A minibinder against a Rhodocyclales ATPase, substitution by substitution

The target was an ATPase from Rhodocyclales, or possibly one domain of it. The site was the face of a group of strands, where exposed hydrophobic side chains lay beside charged ones. The binder was an 80-residue helical miniprotein. All structures and changes in binding described here were computed, not measured.

Target sequence: MSRHSKATSSHPVRHDRLIQEHRHDPYAERAKPAEPAACPDCGAVFHGGRWRQGTAAADAHARVCPACKRVRDKFPAGVVMIGGEFGAAEKDEYLRLIEHEANAEGGEHAIERIMDIDEEDGTLVVTTTGVHLARRIGEALQHAHRGLLEFKYSDSECFVRVYFWH

Starting binder: MSWVSAIEAFIKRQLRKYGPSDADKLEKMLKFFIAMIRDLERFARDKEEREEAEELQRLMEELVEELRRRQREYEERESQ

Predicted complex (target, then binder):
Amino acid sequence: MSRHSKATSSHPVRHDRLIQEHRHDPYAERAKPAEPAACPDCGAVFHGGRWRQGTAAADAHARVCPACKRVRDKFPAGVVMIGGEFGAAEKDEYLRLIEHEANAEGGEHAIERIMDIDEEDGTLVVTTTGVHLARRIGEALQHAHRGLLEFKYSDSECFVRVYFWH
Amino acid sequence: MSWVSAIEAFIKRQLRKYGPSDADKLEKMLKFFIAMIRDLERFARDKEEREEAEELQRLMEELVEELRRRQREYEERESQ
């Protein structure tokens, strides 16, 4: 269903680009996989109603997880763009921060991962398989560094763009 | 306000913040917004996002003209 409202963040529903209460996730599983299940691509296991890191049981059913489906399709749920005036030391710090957030999020939600990190003309571009990791990266950048942070959520699907200018 | 309007407001704040001698900083900002437009085109998810990319392209054209004006003014001061 289409989005009804606008907001940047934490604003009332009828202003700016608000986060819709429900967004279409084309990779959401309509029926949960039978347990135990394991992803043949990344090894994540489906247990306790969610995907998590772990070791699959010998009798686990093969089921490609939502994150690996996005990787196969090259269809991210999040994009983080980091621009501005920064040197090699700051770039290394951004990369460490990004990996830290990915490790922390992946421990809680195995389907939230980095897909790719690329650099073009001084801009870092990070793609993720989940919206929460992209949000965490943006918030971590803002906390660690002075800069402009903007979030753009899609009106029609589970997708976020995060723009950080240092 | 729309996020394109937020980007426009950001650009205007940077233009007020930076003087004529800050052309290199403004050029980096131009490159960042070009990458943003490329991102919108690459990952466009609906008609609205495609229209936003076009609107950002128009804003970028305005930024280029402003950078050209600033360069001309800077060169005139250096020649005096």

In the starting model, the binder's second helix lay across the site, with F32 against the target's M81, G83, T123 and W165, and D39 forming a salt bridge to target R161. From the first helix, W3 reached target K152 and Y163, while F10 met L148 and W165. The third helix offered acidic side chains to the target's K152 and R161. Each mutant was made from the best design so far, the baseline, and compared with it. Substitutions always refer to the binder.

1. R45Q. In the loop after the second helix, R45 lay against target F75 and F159, hydrogen bonded to the backbone of P76 and formed a salt bridge with E157, while sitting near the positive R70. In the model, binding moved sharply upward, and this mutant became the baseline. Q45 kept only the contact with F159, and the binder resettled, bringing its I7 and F10 onto target F151. A neutral side chain may have relieved repulsion from R70, or freed the loop from interactions that held the helices in a less favorable position.

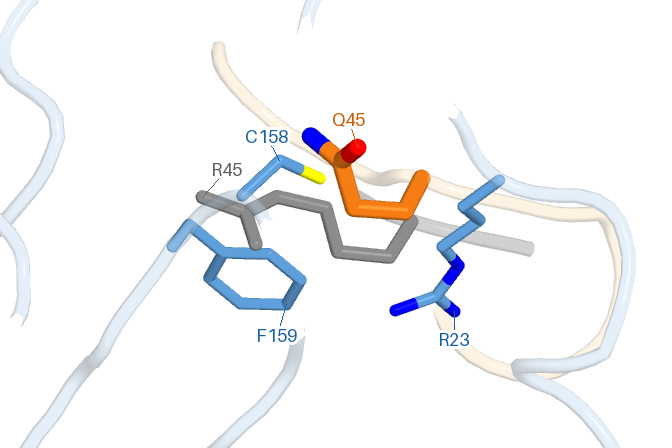
R45Q near target R23, C158 and F159, with the old binder laid onto the new pose, the old side chain gray, the new one orange and target residues blue. Throughout, dashed lines are the polar contacts of just the one model drawn; some don't hold up in repeat predictions, and the text doesn't count them.

2. W3I+S21A+R42E. W3 rested on target F151 and K152 and hydrogen bonded to the F151 backbone; neither S21 nor R42 had a lasting contact. This variant was predicted to bind more tightly than the baseline and replaced it. I3 lay against target E150 and K152, E42 grazed V13 and R14, and A21 stayed clear. The first helix gave up F151, while binder F10 and F33 met target L148 and binder F32 reached I82. A smaller residue at position 3 may have allowed this repacking, though the gain could not be assigned to any one substitution.

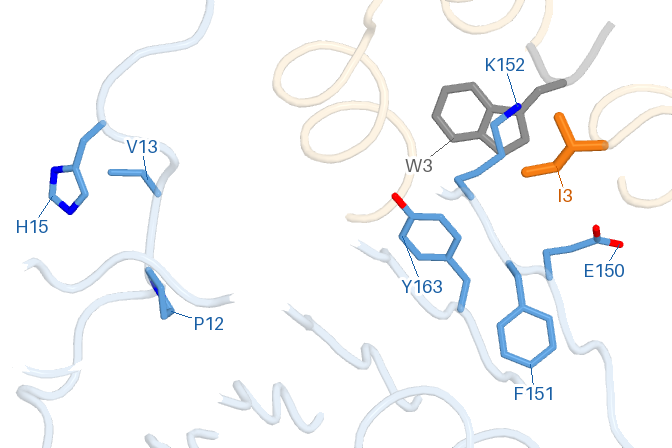
W3I, with target residues including E150, F151, K152 and Y163.

3. D24R+E49D. D24, in the second helix, made no consistent contact with the target, whereas E49, in the third, was now paired with target K152. The upshot was improved predicted binding, and both substitutions were carried forward. D49 kept the salt bridge on a shorter side chain, R24 remained away from the target, and binder I3 lost touch with K152. Aspartate might hold the lysine with less conformational freedom to lose, but the contacts did not really explain the gain.

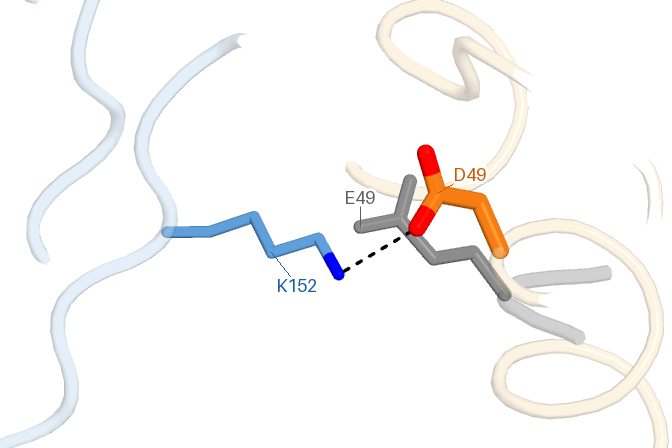
E49D beside target K152.

4. I7L+K25R+F43M. I7 only brushed target L148, and K25 lay against E85. F43, at the end of the second helix, was now nestled among target K152, Y153, S154, F159 and R161. With these substitutions, computed affinity fell steeply, and the baseline stood. L7 and R25 touched what their predecessors had, but M43 retained only K152, and binder D39 and L40 came away from target M81 and Y163, respectively. Loss of the ring was the likeliest cause, since a flexible methionine offers less flat surface to lay against strands, although it was not tested alone.

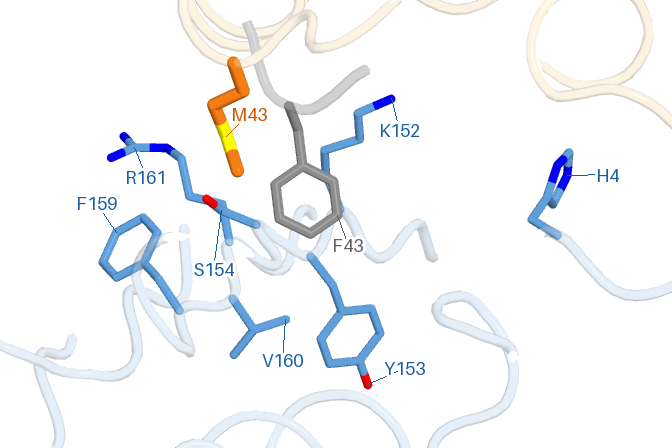
F43M, with target residues including K152, Y153, S154, F159 and R161.

5. K25R+D39N+A44P. K25 touched target E85, and A44, in the loop, had no regular partner. D39 lay against target M81 and Y163, hydrogen bonded to Y163 and formed a salt bridge with R161. Modelled binding moved downward, so none of these was kept. R25 gained a salt bridge with E85, N39 made only hydrogen bonds to R161, and P44 skimmed that same arginine. Binder F43 also lost target K152 and Y153. Neutralizing D39 or stiffening the loop with proline could each have outweighed the new ion pair.

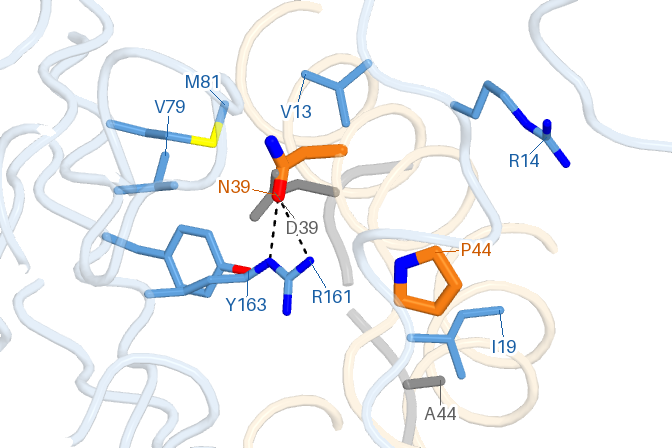
D39N and A44P, with target residues including M81, R161 and Y163.

6. F10W+F43Y. F10 sat against target L148 and W165, and F43 occupied its niche between K152 and F159. The mutant was predicted to bind far less tightly and was set aside. W10 kept the same partners, but Y43 lay against target P76, V79 and F159, much where F43 had been in the starting design. Binder F32 lost target F164, and F33 lost L148. Either the added hydroxyl or the bulkier indole may have pushed the binder out of register.

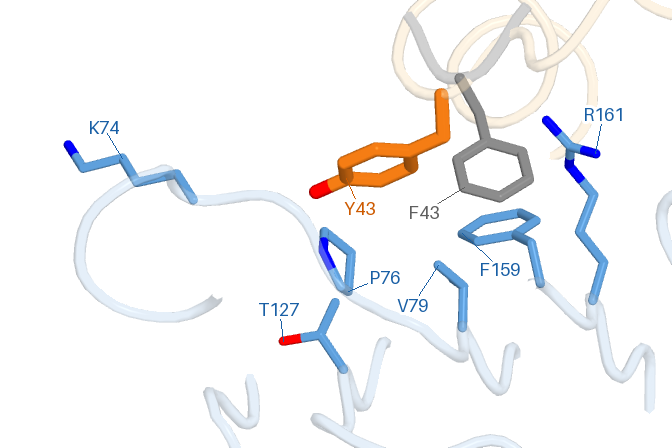
F43Y near target P76, V79, F159 and R161, with the old binder laid onto the new pose.

7. K28Q. K28, on the second helix, made only glancing contact with target E85 and W165. Predicted binding was essentially unaffected, and the baseline was retained. Q28 was similarly peripheral, brushing G84 and W165 as the binder adjusted its position. The lysine's charge apparently contributed little, despite the nearby glutamate.

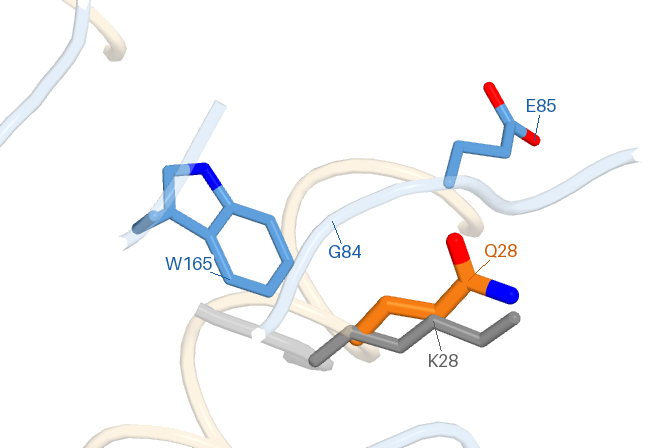
K28Q beside target G84, E85 and W165.

8. K47D. K47, at the start of the third helix, had no persistent contact with the target. When the binder carried aspartate there, its computed affinity held about steady, and the substitution was not adopted. D47 found no partner either, though the binder moved and its D39 settled against target R161. The position probably faced solvent, where a charge reversal is easily tolerated.

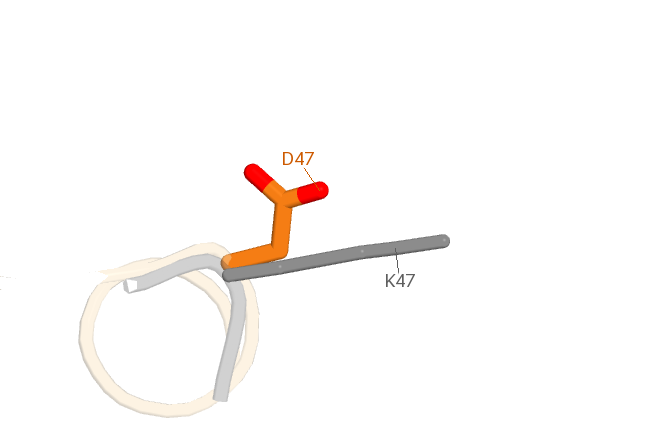
K47D, with no target residue close enough to be drawn.

9. K28N+E42W+F43D. K28 lightly touched target E85 and W165, E42 had no stable contact in this baseline, and F43 spanned the surface from K152 to R161. Binding in the model went down, leaving the baseline in place. Each new residue found a partner on the target: N28 hydrogen bonded to E85, W42 met H11, and D43 formed a salt bridge with R161. However, the rest of the F43 niche was vacated, and binder D39 and L40 both lost target Y163. Exposed polar interactions compete with water, and these probably could not repay the lost packing.

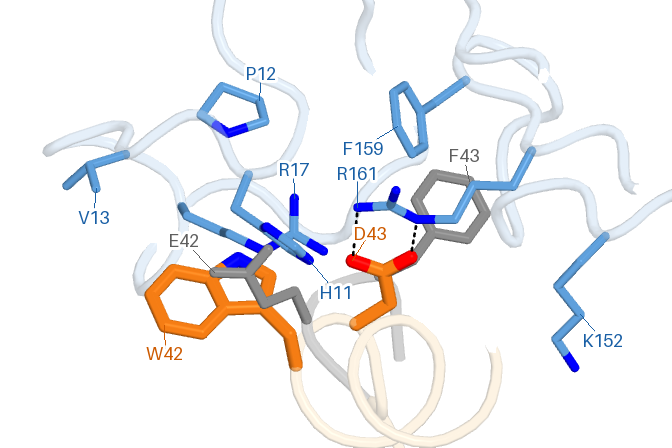
F43D and E42W, with target residues including H11, K152, F159 and R161.

10. F32L+F33Y+D49L. F32 was seated among target M81, I82, G83, T123, F164 and W165, F33 touched L148, and D49 paired with K152. This variant was expected to bind much more weakly and was discarded. It docked differently altogether, with L32 over at target F75, P76, E157 and F159, and neither Y33 nor L49 engaged. Altering the hydrophobic patch while removing a salt bridge presumably left too little to specify the earlier arrangement, but the individual effects were not separable.

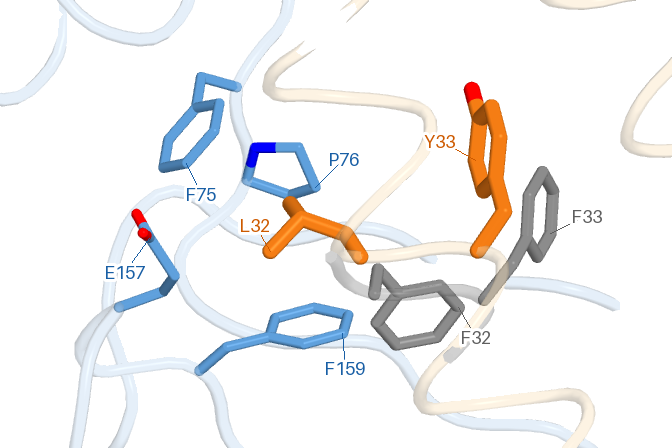
F32L and F33Y, with target F75, P76, E157 and F159 and the old binder laid onto the new pose.

11. I3T+L40I+F43Y. I3 rested on target E150, L40 on K152 and Y163, and F43 in its niche alongside K152. The net result was much poorer predicted binding, so the baseline stayed. T3 merely grazed E150 and K152, I40 kept only Y163, and Y43 kept only R161. This was another mutant in which tyrosine failed to reproduce the phenylalanine's contacts, hinting that the hydroxyl fitted badly, though the other substitutions also thinned the interface.

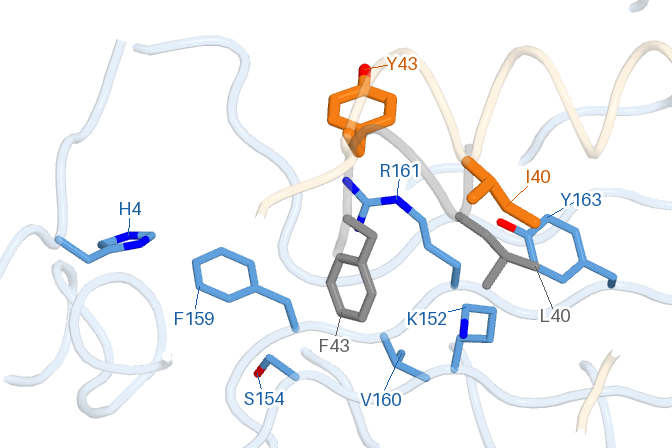
F43Y and L40I, with target residues including K152, F159, R161 and Y163.

12. A44I. A44, just after F43, did not engage the target in any sustained way. With isoleucine there, modelled affinity dropped sharply, and the substitution was rejected. I44 only skimmed target L18, yet the binder slid: its I3 and I7 moved onto target F151, while F10 and F33 left L148. A bulky, beta-branched residue may have distorted the loop and so changed how the helices were presented.

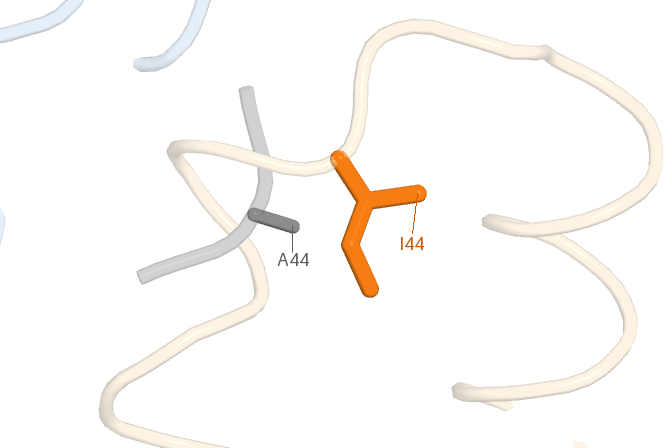
A44I, with no target residue near enough to be shown.

13. F32E. The F32 ring lay over target G83, flanked by M81, T123 and W165. Predicted binding moved far downward, and the baseline was unchanged. The model could not place this mutant reliably, so no new contacts could be read. Glycine leaves an opening on a strand that a ring can cover, and glutamate would probably both lose that packing and bring a charge into a largely nonpolar patch.

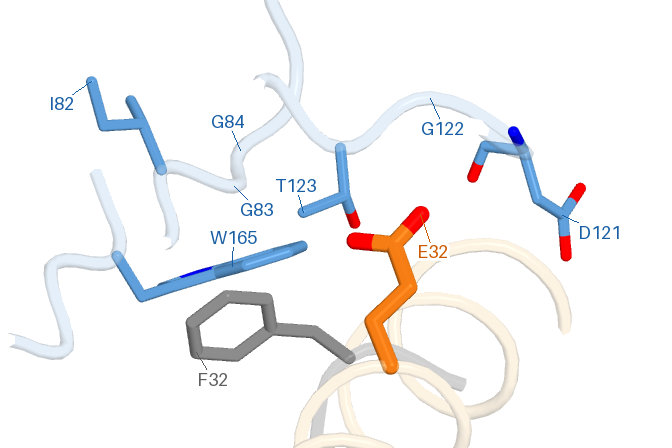
F32E near target I82, G83, T123 and W165, with the variant laid onto the earlier design's pose.

14. F32Y. The same phenylalanine, which also reached target I82 and F164, was replaced here by tyrosine. The variant was predicted to bind about as tightly as the baseline and did not displace it. Y32 stayed against M81, G83, T123 and W165 and hydrogen bonded to the backbone of M81 and F164. Keeping the ring seemed to be what mattered, with the new bonds perhaps just repaying the cost of taking the hydroxyl out of water.

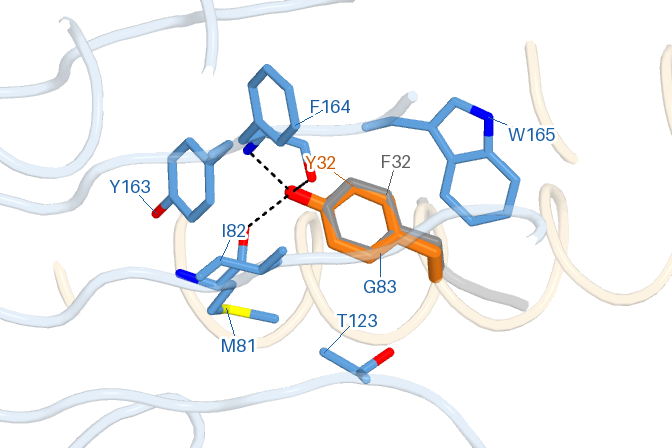
F32Y among target residues including M81, G83, T123, F164 and W165.

15. L40W. L40, on the second helix, lay against target K152 and Y163. The computed outcome was poorer binding, and the leucine was kept. W40 touched the same residues and gained no others. The contacts alone did not account for the loss, though the indole may have been too large for a space that leucine already filled.

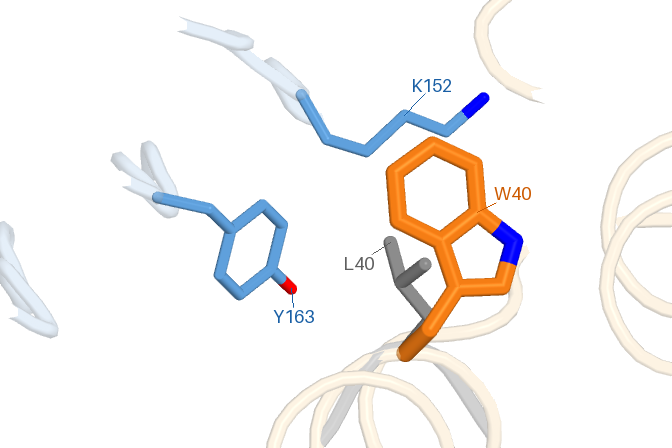
L40W beside target K152 and Y163.

The best design was the third mutant, carrying W3I+S21A+D24R+R42E+R45Q+E49D relative to the start. It was predicted to bind far better than the starting design, and its interface was modelled with confidence.

Final binder: MSIVSAIEAFIKRQLRKYGPADARKLEKMLKFFIAMIRDLEEFAQDKEDREEAEELQRLMEELVEELRRRQREYEERESQ

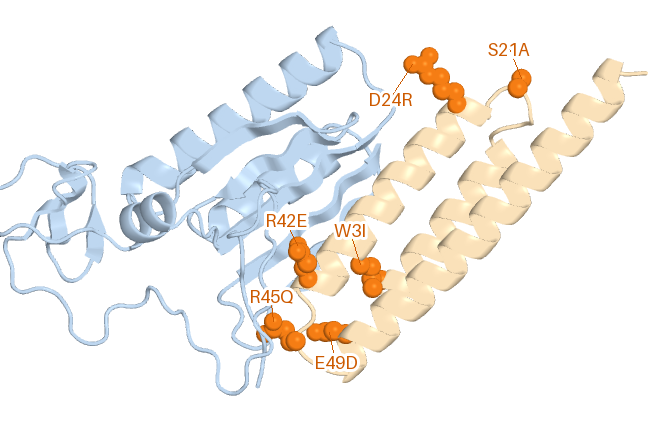
The final complex, with the target pale blue, the binder pale orange and the side chains that differ from the start as orange spheres.

The predictions favored a binder that laid an aromatic ring on the target's strands at either end of the second-helix contact. Position 32 needed to cover target G83 between M81 and W165, where phenylalanine and tyrosine served about equally. Position 43 appeared to prefer phenylalanine between target K152 and F159, although every replacement there came with other substitutions. Between them, binder M36 and L40 covered target Y163, with leucine preferred to tryptophan at 40. Binder F10, M29 and F33 extended the hydrophobic surface over target L148 and W165.

Around that core, the favored design placed acidic side chains opposite the target's basic ones, D39 at R161 and D49 and E52 at K152, though none was tested in isolation. Neutral glutamine at 45 was strongly favored over arginine, and alanine at 44 over isoleucine, while positions 28 and 47 tolerated the changes tried. The predictions argued against a charge at 32, extra bulk at 40 or 44, and trading aromatic packing for additional polar contacts.